User: What surface of the Salibacter nucleotidyltransferase domain-containing protein does this antibody Fv cover?

Target: MDHGLTQFTIDRIREILGRYPQVQKAILIGDRARGDYGDKTDIELALEGKDIDISLLFMIDNDLVDLLLPYEVDLIRFSRVKNPELKKHIEEEGETLFEK

Starting Fv: VH: EVKLEESGGGLVQPGGSMKLSCVASGFTSKLYAINWVRQSPEKGLEWVAEIQFDKYNVVTYYAESVKGRFTISSDKSKRSVYLQMNNLRAEDTGIYFCSLLESDDSYWGQGTLVTVSS VL: QAVVTQESALTTSPGETVTLTCRSSTGAVTIYHFANWVQEKPDHLFTGLIGGTSHRVPGVPARFSGSLIGDKAALTITGAQTDDEAIYFCALHYNDLWVFGGGTKLTVL

Modelled complex:
């Protein structure tokens, strides 16, 4: 899947996610996963794991902001997705960027 | 600057209903959560409910003491969070605050008094 | 059901350093409990002090600091002032649920 991210960017994101034992998997979703991106298209990640609460998302988000990327990294928790169309998108078009 | 303003409190009989409002502004993150916390002389501070927002999801959580009776909701166009309180009991009496506690935050409103009395 | 425990009362003097603690019934307090500290002054005036264990809310005086000490979260006031006489609550986050402690009444004499 062509998502327009460099290996350097992916590796930095993986390093951050690896700091958190709660995070088991991260799936790239949204426009980048569809191949519909520009230079400023946000990275959207659906996280899977155990005990990922909203405060942990804030902590991870703060680490990702510190990378100073030219776009945002938006975090969602896959287990909290209720919209059937979004769930189908993640399952069919998502690309795993991180897995323990 | 984060601002939280509560309203809607008052006197209500046991078994009655009441809806509280919280107007929240001044935060810039797409990821945030608003909490309801109440204070009573007997119990001090007690967390009541939370509504969480990310890009695609709205998720709610409740204290066991209020689950099934209270409903937290939002209207993003009005920057408002609501607490619908049904089947009120004397022990629900207190000052209700909305607060932002997640991440590095600790912001509190002025509170609104709810009195449940015959 | 987690229980958060604080000292009921502490007394200090102006200029002294005092530390308030926040203990979890579930075990050691970690950064993943996101300890939150709030000050209550008369007429239910609540002022947030510390979020995320150690982050001072903008505008809060530098004499207030948050940390983990041993198995507990801690609020330290370095150089206490008479205006710091208040009730201090902590809260810990457990899997999307907050639990507040009973509060510590700090007297500054």
């Amino acid at each position: 899947m062509d998502h327009g991210l460099t290996q350097f960017t992916i590796d930095r994101i993986r390093e951050i996610l690896g700091r958190y034992p709660q995070v088991q998997k991260a799936i790239l979703i949204g426009d980048r996963a569809r191949g519909d991106y520009g230079d400023k298209t946000d990275i959207e990640l659906a996280l899977e794991g155990k005990d990922i609460d909203i405060s942990l998302l804030f902590m991870i988000d703060n680490d990702l902001v510190d990378l100073l990327l030219p776009y945002e990294v938006d975090l969602i928790r896959f287990s909290r997705v209720k919209n059937p169309e979004l769930k189908k998108h993640i399952e069919e078009e998502g690309e795993t960027l991180f897995e323990k | 600057e984060v601002k939280l303003e509560e309203s809607g409190g008052g006197l209500v009989q046991p078994g009655g209903s009441m809806k509280l409002s919280c107007v929240a502004s001044g935060f810039t993150s797409k990821l945030y959560a608003i909490n309801w916390v109440r204070q009573s002389p007997e119990k001090g501070l007690e967390w009541v409910a939370e509504i969480q927002f990310d890009k695609y999801n709205v998720v709610t959580y409740y204290a066991e003491s209020v689950k099934g009776r209270f409903t937290i909701s939002s209207d993003k166009s009005k920057r408002s969070v609501y607490l619908q309180m049904n089947n009120l009991r004397a022990e629900d009496t207190g000052i209700y605050f909305c607060s932002l506690l997640e991440s590095d935050d600790s912001y509190w409103g002025q509170g609104t008094l709810v009195t449940v009395s015959s | 059901q987690a229980v958060v425990t604080q000292e009921s009362a502490l007394t200090t003097s102006p200029g002294e350093t005092v530390t308030l603690t926040c203990r979890s019934s579930t075990g050691a307090v970690t950064i993943y409990h996101f300890a939150n500290w709030v000050q209550e002054k008369p007429d239910h005036l609540f002022t947030g002090l510390i979020g995320g264990t150690s982050h001072r809310v903008p505008g809060v005086p530098a004499r207030f600091s948050g940390s983990l000490i041993g198995d507990k979260a801690a609020l330290t006031i370095t150089g206490a002032q008479t205006d710091d006489e208040a009730i201090y609550f902590c809260a810990l986050h457990y899997n999307d649920l907050w639990v507040f402690g009973g509060g510590t009444k700090l007297t500054v004499l």

Model: It covers a helix bearing the hydrophobic I54, L56, L57, F58 and M59, neighbouring strands carrying E44, D74, I76 and R77, and nearby R80. Numbering runs sequentially along each chain, without an antibody scheme. All structures and binding outcomes here come from computational prediction, not measurement.

User: The first round pairs heavy-chain Y56F in CDR-H2 with light-chain I31V in CDR-L1. What happens?

Model: The pair is predicted to impair binding. Phenylalanine still rests against target I76 and L86 but, lacking a hydroxyl, loses the hydrogen bond to E44. Valine keeps isoleucine's contact with target M59, so the hydroxyl is the likelier cause.

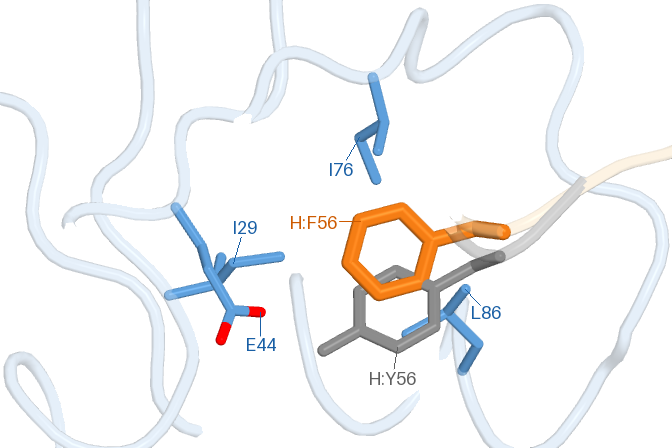
Heavy-chain Y56F near target E44, I76 and L86, with the old side chain gray, the new orange and target residues blue. Only one of the repeated predictions is pictured each time, with dashes for its possible hydrogen bonds; some don't hold up in repeat predictions, and the text doesn't count them.

User: What about heavy-chain S103N in CDR-H3 with light-chain D96R in CDR-L3?

Model: A large predicted loss follows, and the Fv finds no reliable placement. Serine lay against target F58, while aspartate formed salt bridges with R77 and R80. Arginine might repel those positive residues, though the substitutions cannot be separated.

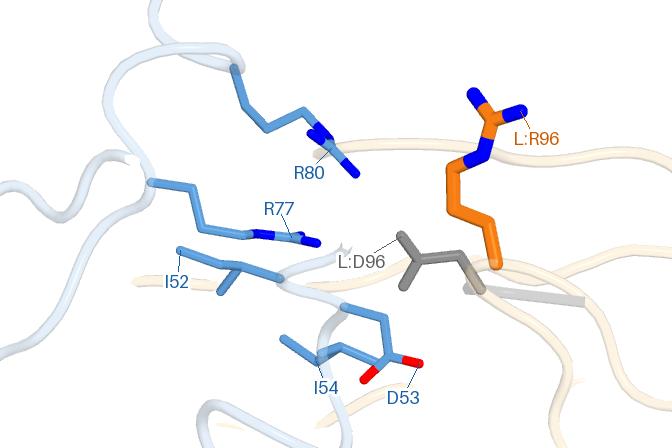
Light-chain D96R, overlaid on the earlier pose, near target D53, R77 and R80.

User: And heavy-chain E50F with V59K, both in CDR-H2?

Model: They are predicted to destabilize the complex. Phenylalanine leans on target I54, which glutamate only grazed, and lysine adds a hydrogen bond to R80's backbone. However, heavy-chain L31 leaves I54 and K55 stops packing against D74, possibly outweighing the additions.

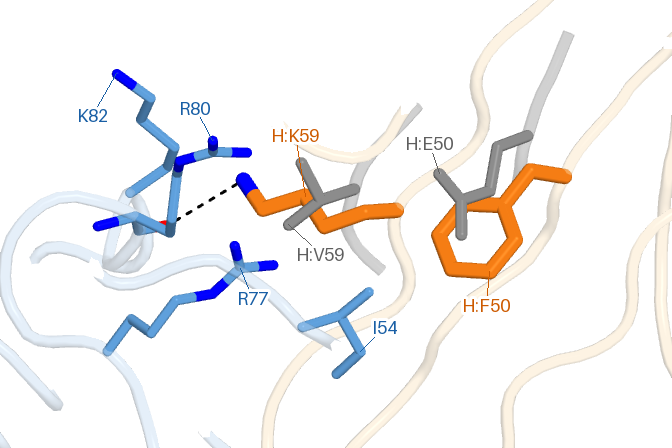
Heavy-chain V59K and E50F near target I54, R77 and R80.

User: How does heavy-chain Q52E in CDR-H2 fare?

Model: It is predicted to improve binding and becomes the baseline. Glutamate keeps glutamine's contact with target I54 and turns the hydrogen bond to R77 into a salt bridge, plausibly the source of the benefit. Light-chain D96 also no longer sits close to the like-charged target D53.

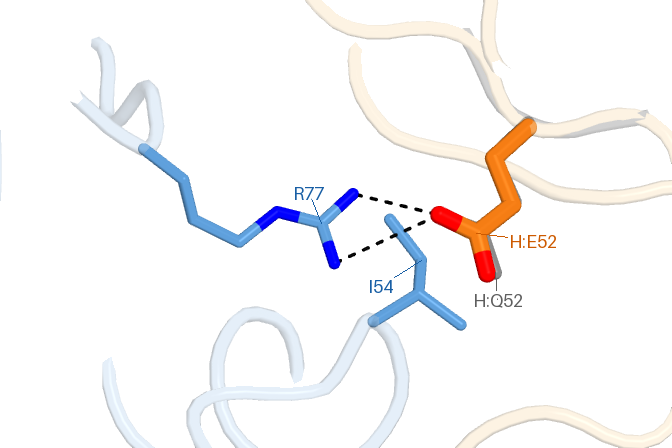
Heavy-chain Q52E beside target I54 and R77.

User: What does light-chain Y32N in CDR-L1 do?

Model: This is a predicted loss. The tyrosine ring lay against target Q22 and L56, whereas the smaller asparagine just brushes Q22. The pose shifts too, taking heavy-chain L31 off target I54 and L57, which may be the greater cost.

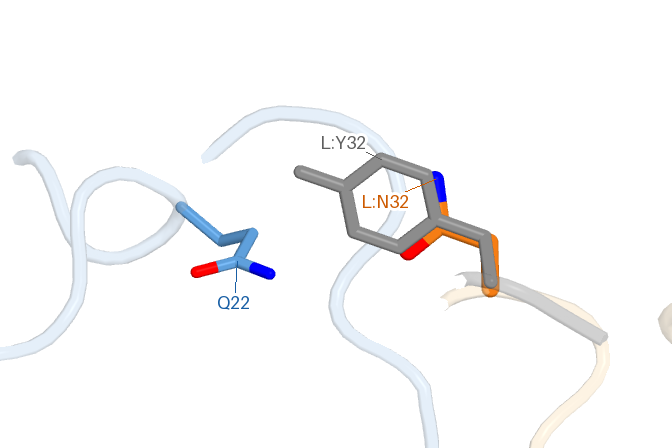
Light-chain Y32N near target Q22, with the old binder overlaid on the new pose.

User: And light-chain I31T, next door?

Model: Threonine is predicted to diminish binding. Both side chains only skim target M59, so local contacts do not explain it. Elsewhere, light-chain N95 loses its hydrogen bond to target D51, hinting at an indirect effect.

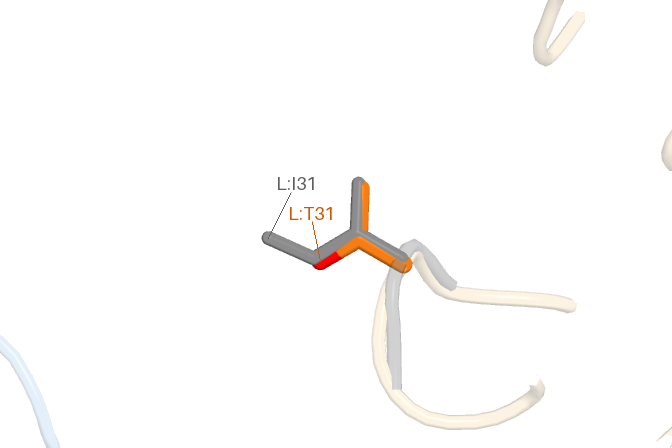
Light-chain I31T, with no target residue close enough to draw.

User: Next comes heavy-chain L31I in CDR-H1 with light-chain F34Y in CDR-L1.

Model: Together they are predicted to impair binding severely. Leucine nestled among target I54, L57 and F58, but isoleucine, branching nearer the backbone, makes no lasting contact. Tyrosine gains hydrogen bonds to target D53 and L56's backbone, while heavy-chain K30 loses its salt bridges to E72 and D74. Either substitution could be responsible.

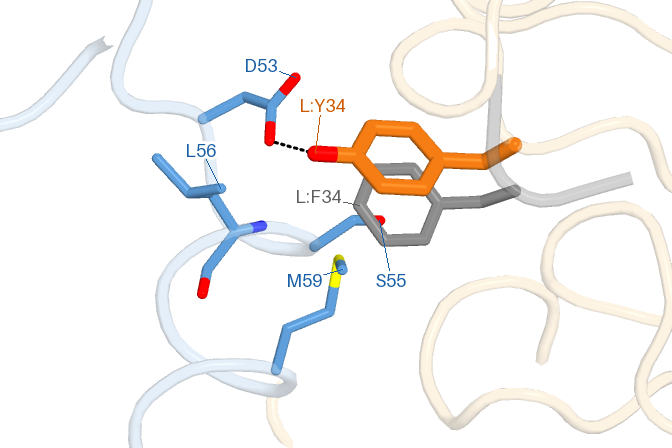
Light-chain F34Y among target D53, S55, L56 and M59.

User: What of heavy-chain D54W in CDR-H2 with E102W in CDR-H3?

Model: The predicted loss is large, with no dependable pose. Aspartate sat against target I76 and glutamate against I54. Tryptophan may be too bulky at one site or both.

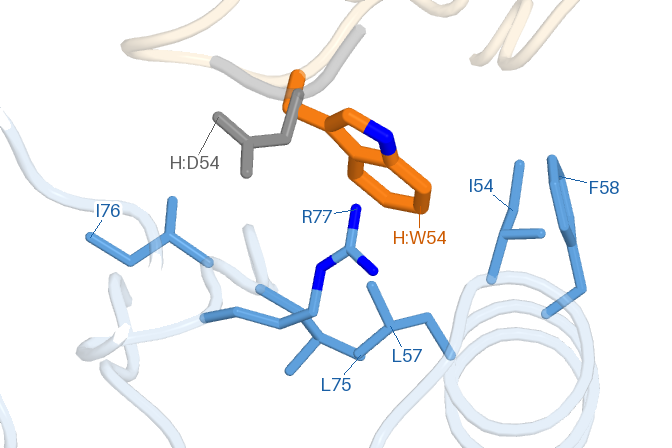
Heavy-chain D54W near target L57, I76 and R77.

User: How about heavy-chain N57D in CDR-H2?

Model: It is predicted to destabilize the complex. Like asparagine, aspartate only skirts target R80, V81 and K82, and its charge finds no salt bridge. Neighbouring heavy-chain Y56 stops packing against target E44, which may account for the decline.

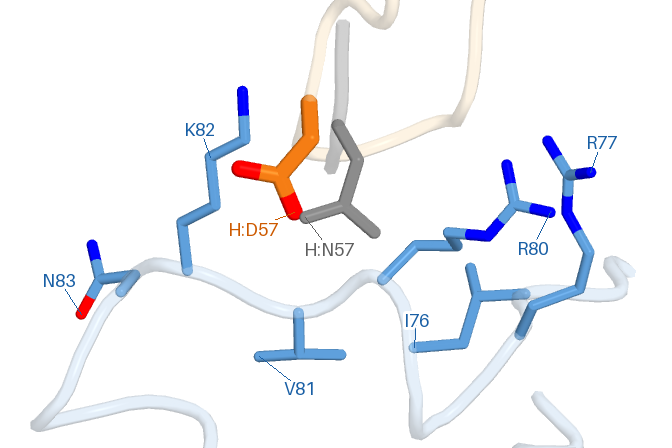
Heavy-chain N57D near target R80, V81 and K82.

User: What does heavy-chain Y56F do alone?

Model: On this baseline it is predicted to diminish binding sharply. The ring keeps target I76 but loses L86 and E44, hydrogen bond included. The hydroxyl probably both engages the carboxylate and holds the ring in position.

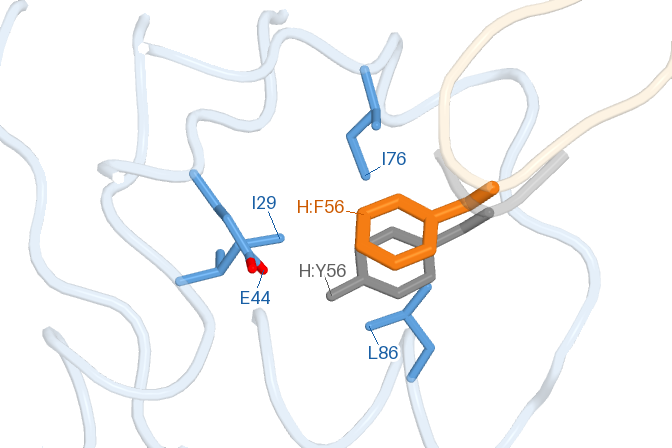
Heavy-chain Y56F near target E44, I76 and L86.

User: And heavy-chain A33V in CDR-H1 with L101E in CDR-H3?

Model: This round brings a predicted gain, and both carry forward. Valine reaches target I54 and F58, where alanine only grazed I54. Glutamate lies against F58, presumably through its carbon chain, whereas leucine had no consistent contact. Heavy-chain E102 and S103 give up contacts with this helix, and neither substitution can take sole credit.

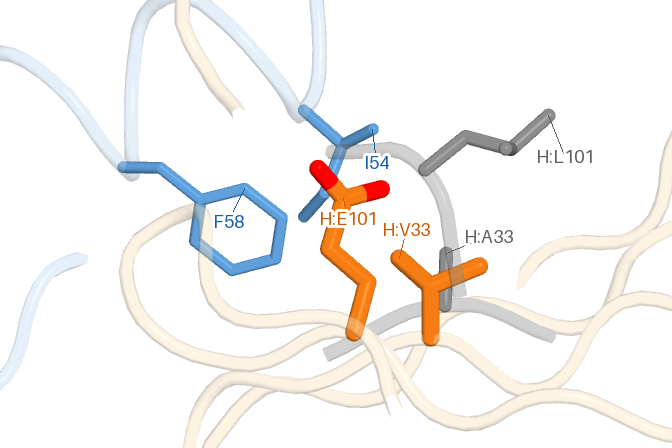
Heavy-chain A33V and L101E beside target I54 and F58.

User: What does light-chain Y32N do on this baseline?

Model: Predicted binding is essentially unchanged, so the baseline stays. Asparagine trades the ring's packing on target Q22 and L56 for a hydrogen bond to Q22. The value of that ring apparently depends on the surrounding interface.

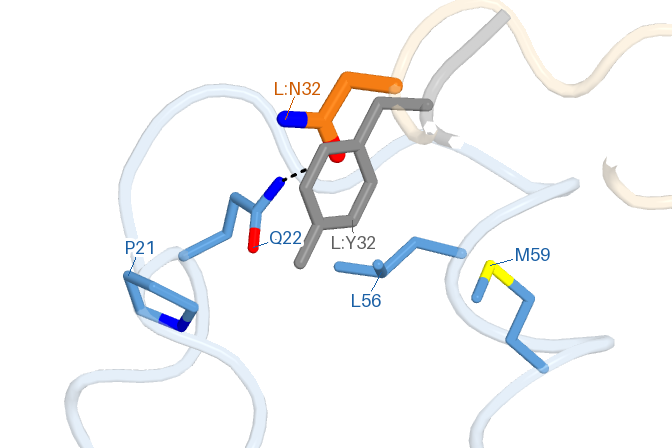
Light-chain Y32N near target Q22 and L56.

User: What about heavy-chain K30H in CDR-H1 with D54V?

Model: The prediction stays about level, and neither is kept. Histidine gives up lysine's salt bridges to target D42, E72 and D74, while valine preserves the contact with I76. Those bridges may be dispensable, or valine may compensate.

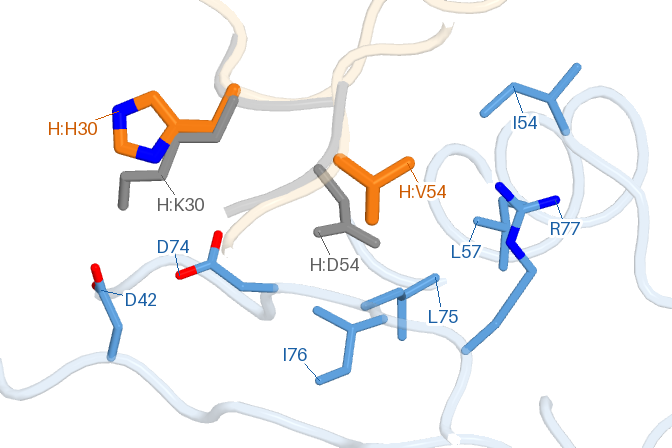
Heavy-chain D54V and K30H near target D42, D74 and I76.

User: Then heavy-chain V33A with D104L in CDR-H3?

Model: They are predicted to boost binding, giving a new baseline. The restored alanine only brushes target I54 and F58, which valine packed against. Leucine exchanges aspartate's hydrogen bond to target N62 for nonpolar contact with F58 and M59, while the backbone of heavy-chain S103 bonds to N62. An uncharged residue may suit this hydrophobic patch better, though the reversion could contribute.

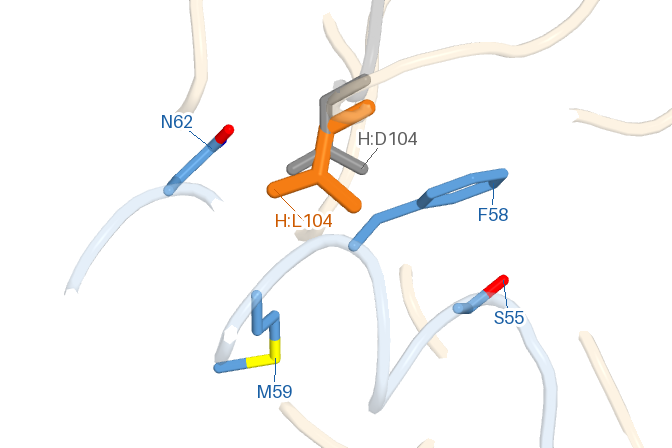
Heavy-chain D104L near target F58, M59 and N62.

User: And heavy-chain L104A?

Model: Little change is predicted, and leucine stays. Alanine loses target F58 and M59, but light-chain F34 and Y32 pick them up, respectively. Leucine's bulk thus seems unnecessary, and shedding the aspartate may have mattered more.

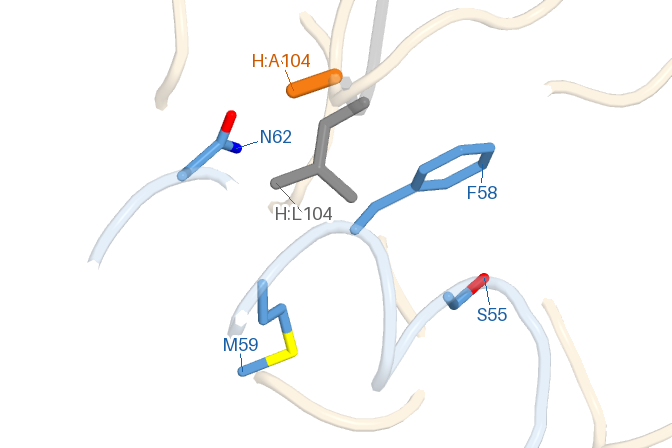
Heavy-chain L104A near target F58, M59 and N62.

User: How do heavy-chain E52L and light-chain F34T fare?

Model: They are predicted to destabilize the complex greatly. Leucine still touches target I54 but cannot form the salt bridge to R77. Threonine hydrogen-bonds to target S55 and keeps M59, yet loses the ring's contact with L56. Both losses could matter.

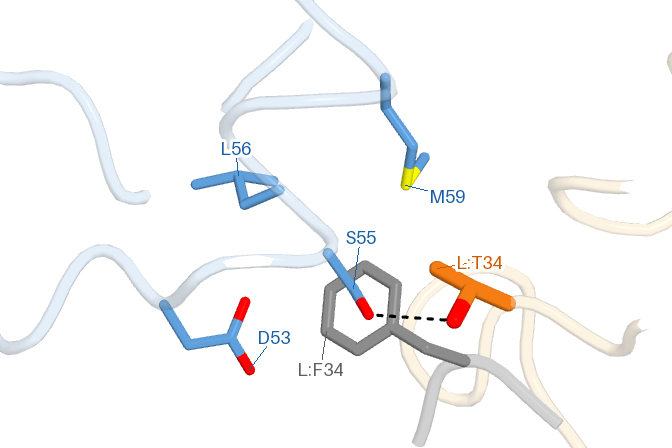
Light-chain F34T near target S55, L56 and M59.

User: What about heavy-chain D54E?

Model: The result is a predicted loss. The longer side chain leaves target I76 for a salt bridge and backbone hydrogen bond with R77, while heavy-chain K30 loses its bridge to E72. Since heavy-chain E52 already pairs with R77, another acid may add little, and staying against I76, as valine did, may matter more.

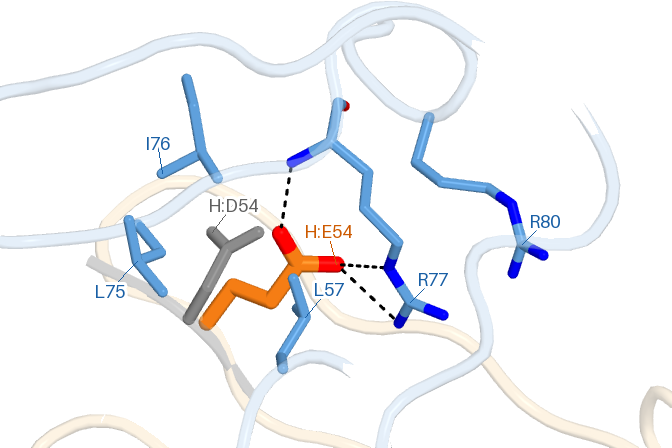
Heavy-chain D54E near target I76 and R77.

User: Which design comes out best overall?

Model: The one carrying heavy-chain Q52E, L101E and D104L, with the light chain unchanged. It shows a large predicted gain over the start, and its modelled interface is confident.

Final Fv: VH: EVKLEESGGGLVQPGGSMKLSCVASGFTSKLYAINWVRQSPEKGLEWVAEIEFDKYNVVTYYAESVKGRFTISSDKSKRSVYLQMNNLRAEDTGIYFCSLEESLDSYWGQGTLVTVSS VL: QAVVTQESALTTSPGETVTLTCRSSTGAVTIYHFANWVQEKPDHLFTGLIGGTSHRVPGVPARFSGSLIGDKAALTITGAQTDDEAIYFCALHYNDLWVFGGGTKLTVL

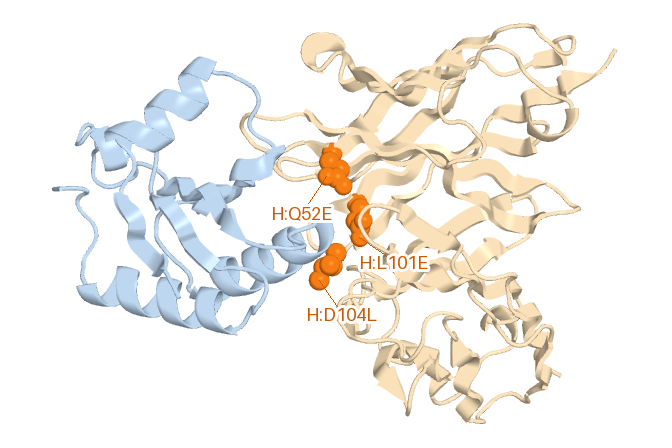
The final complex, with the target pale blue, the binder pale orange and side chains that differ from the start as orange spheres.

User: So what does this target want from a binder?

Model: The predictions favor nonpolar cover on the helix and well-placed polar partners beside it. In the heavy chain, that means an acid at position 52 for target R77, tyrosine at 56 for E44, and a compact side chain at 54 against I76. Around target F58, they favor heavy-chain L31, E101 and an uncharged residue at 104. Heavy-chain K55 pairs with target E44 and D74, though it is never varied.

In the light chain, they favor keeping F34 against target L56 and M59 and D96 opposite R80, although that evidence, like that for heavy-chain L31, comes from paired substitutions.

They argue against removing the heavy-chain Y56 hydroxyl or making heavy-chain N57D, D54E or light-chain I31T. Less certainly, they discourage tryptophans at heavy-chain 54 and 102 and positive charge facing the target's arginines. A new hydrogen bond or salt bridge can still accompany a predicted loss when established contacts give way.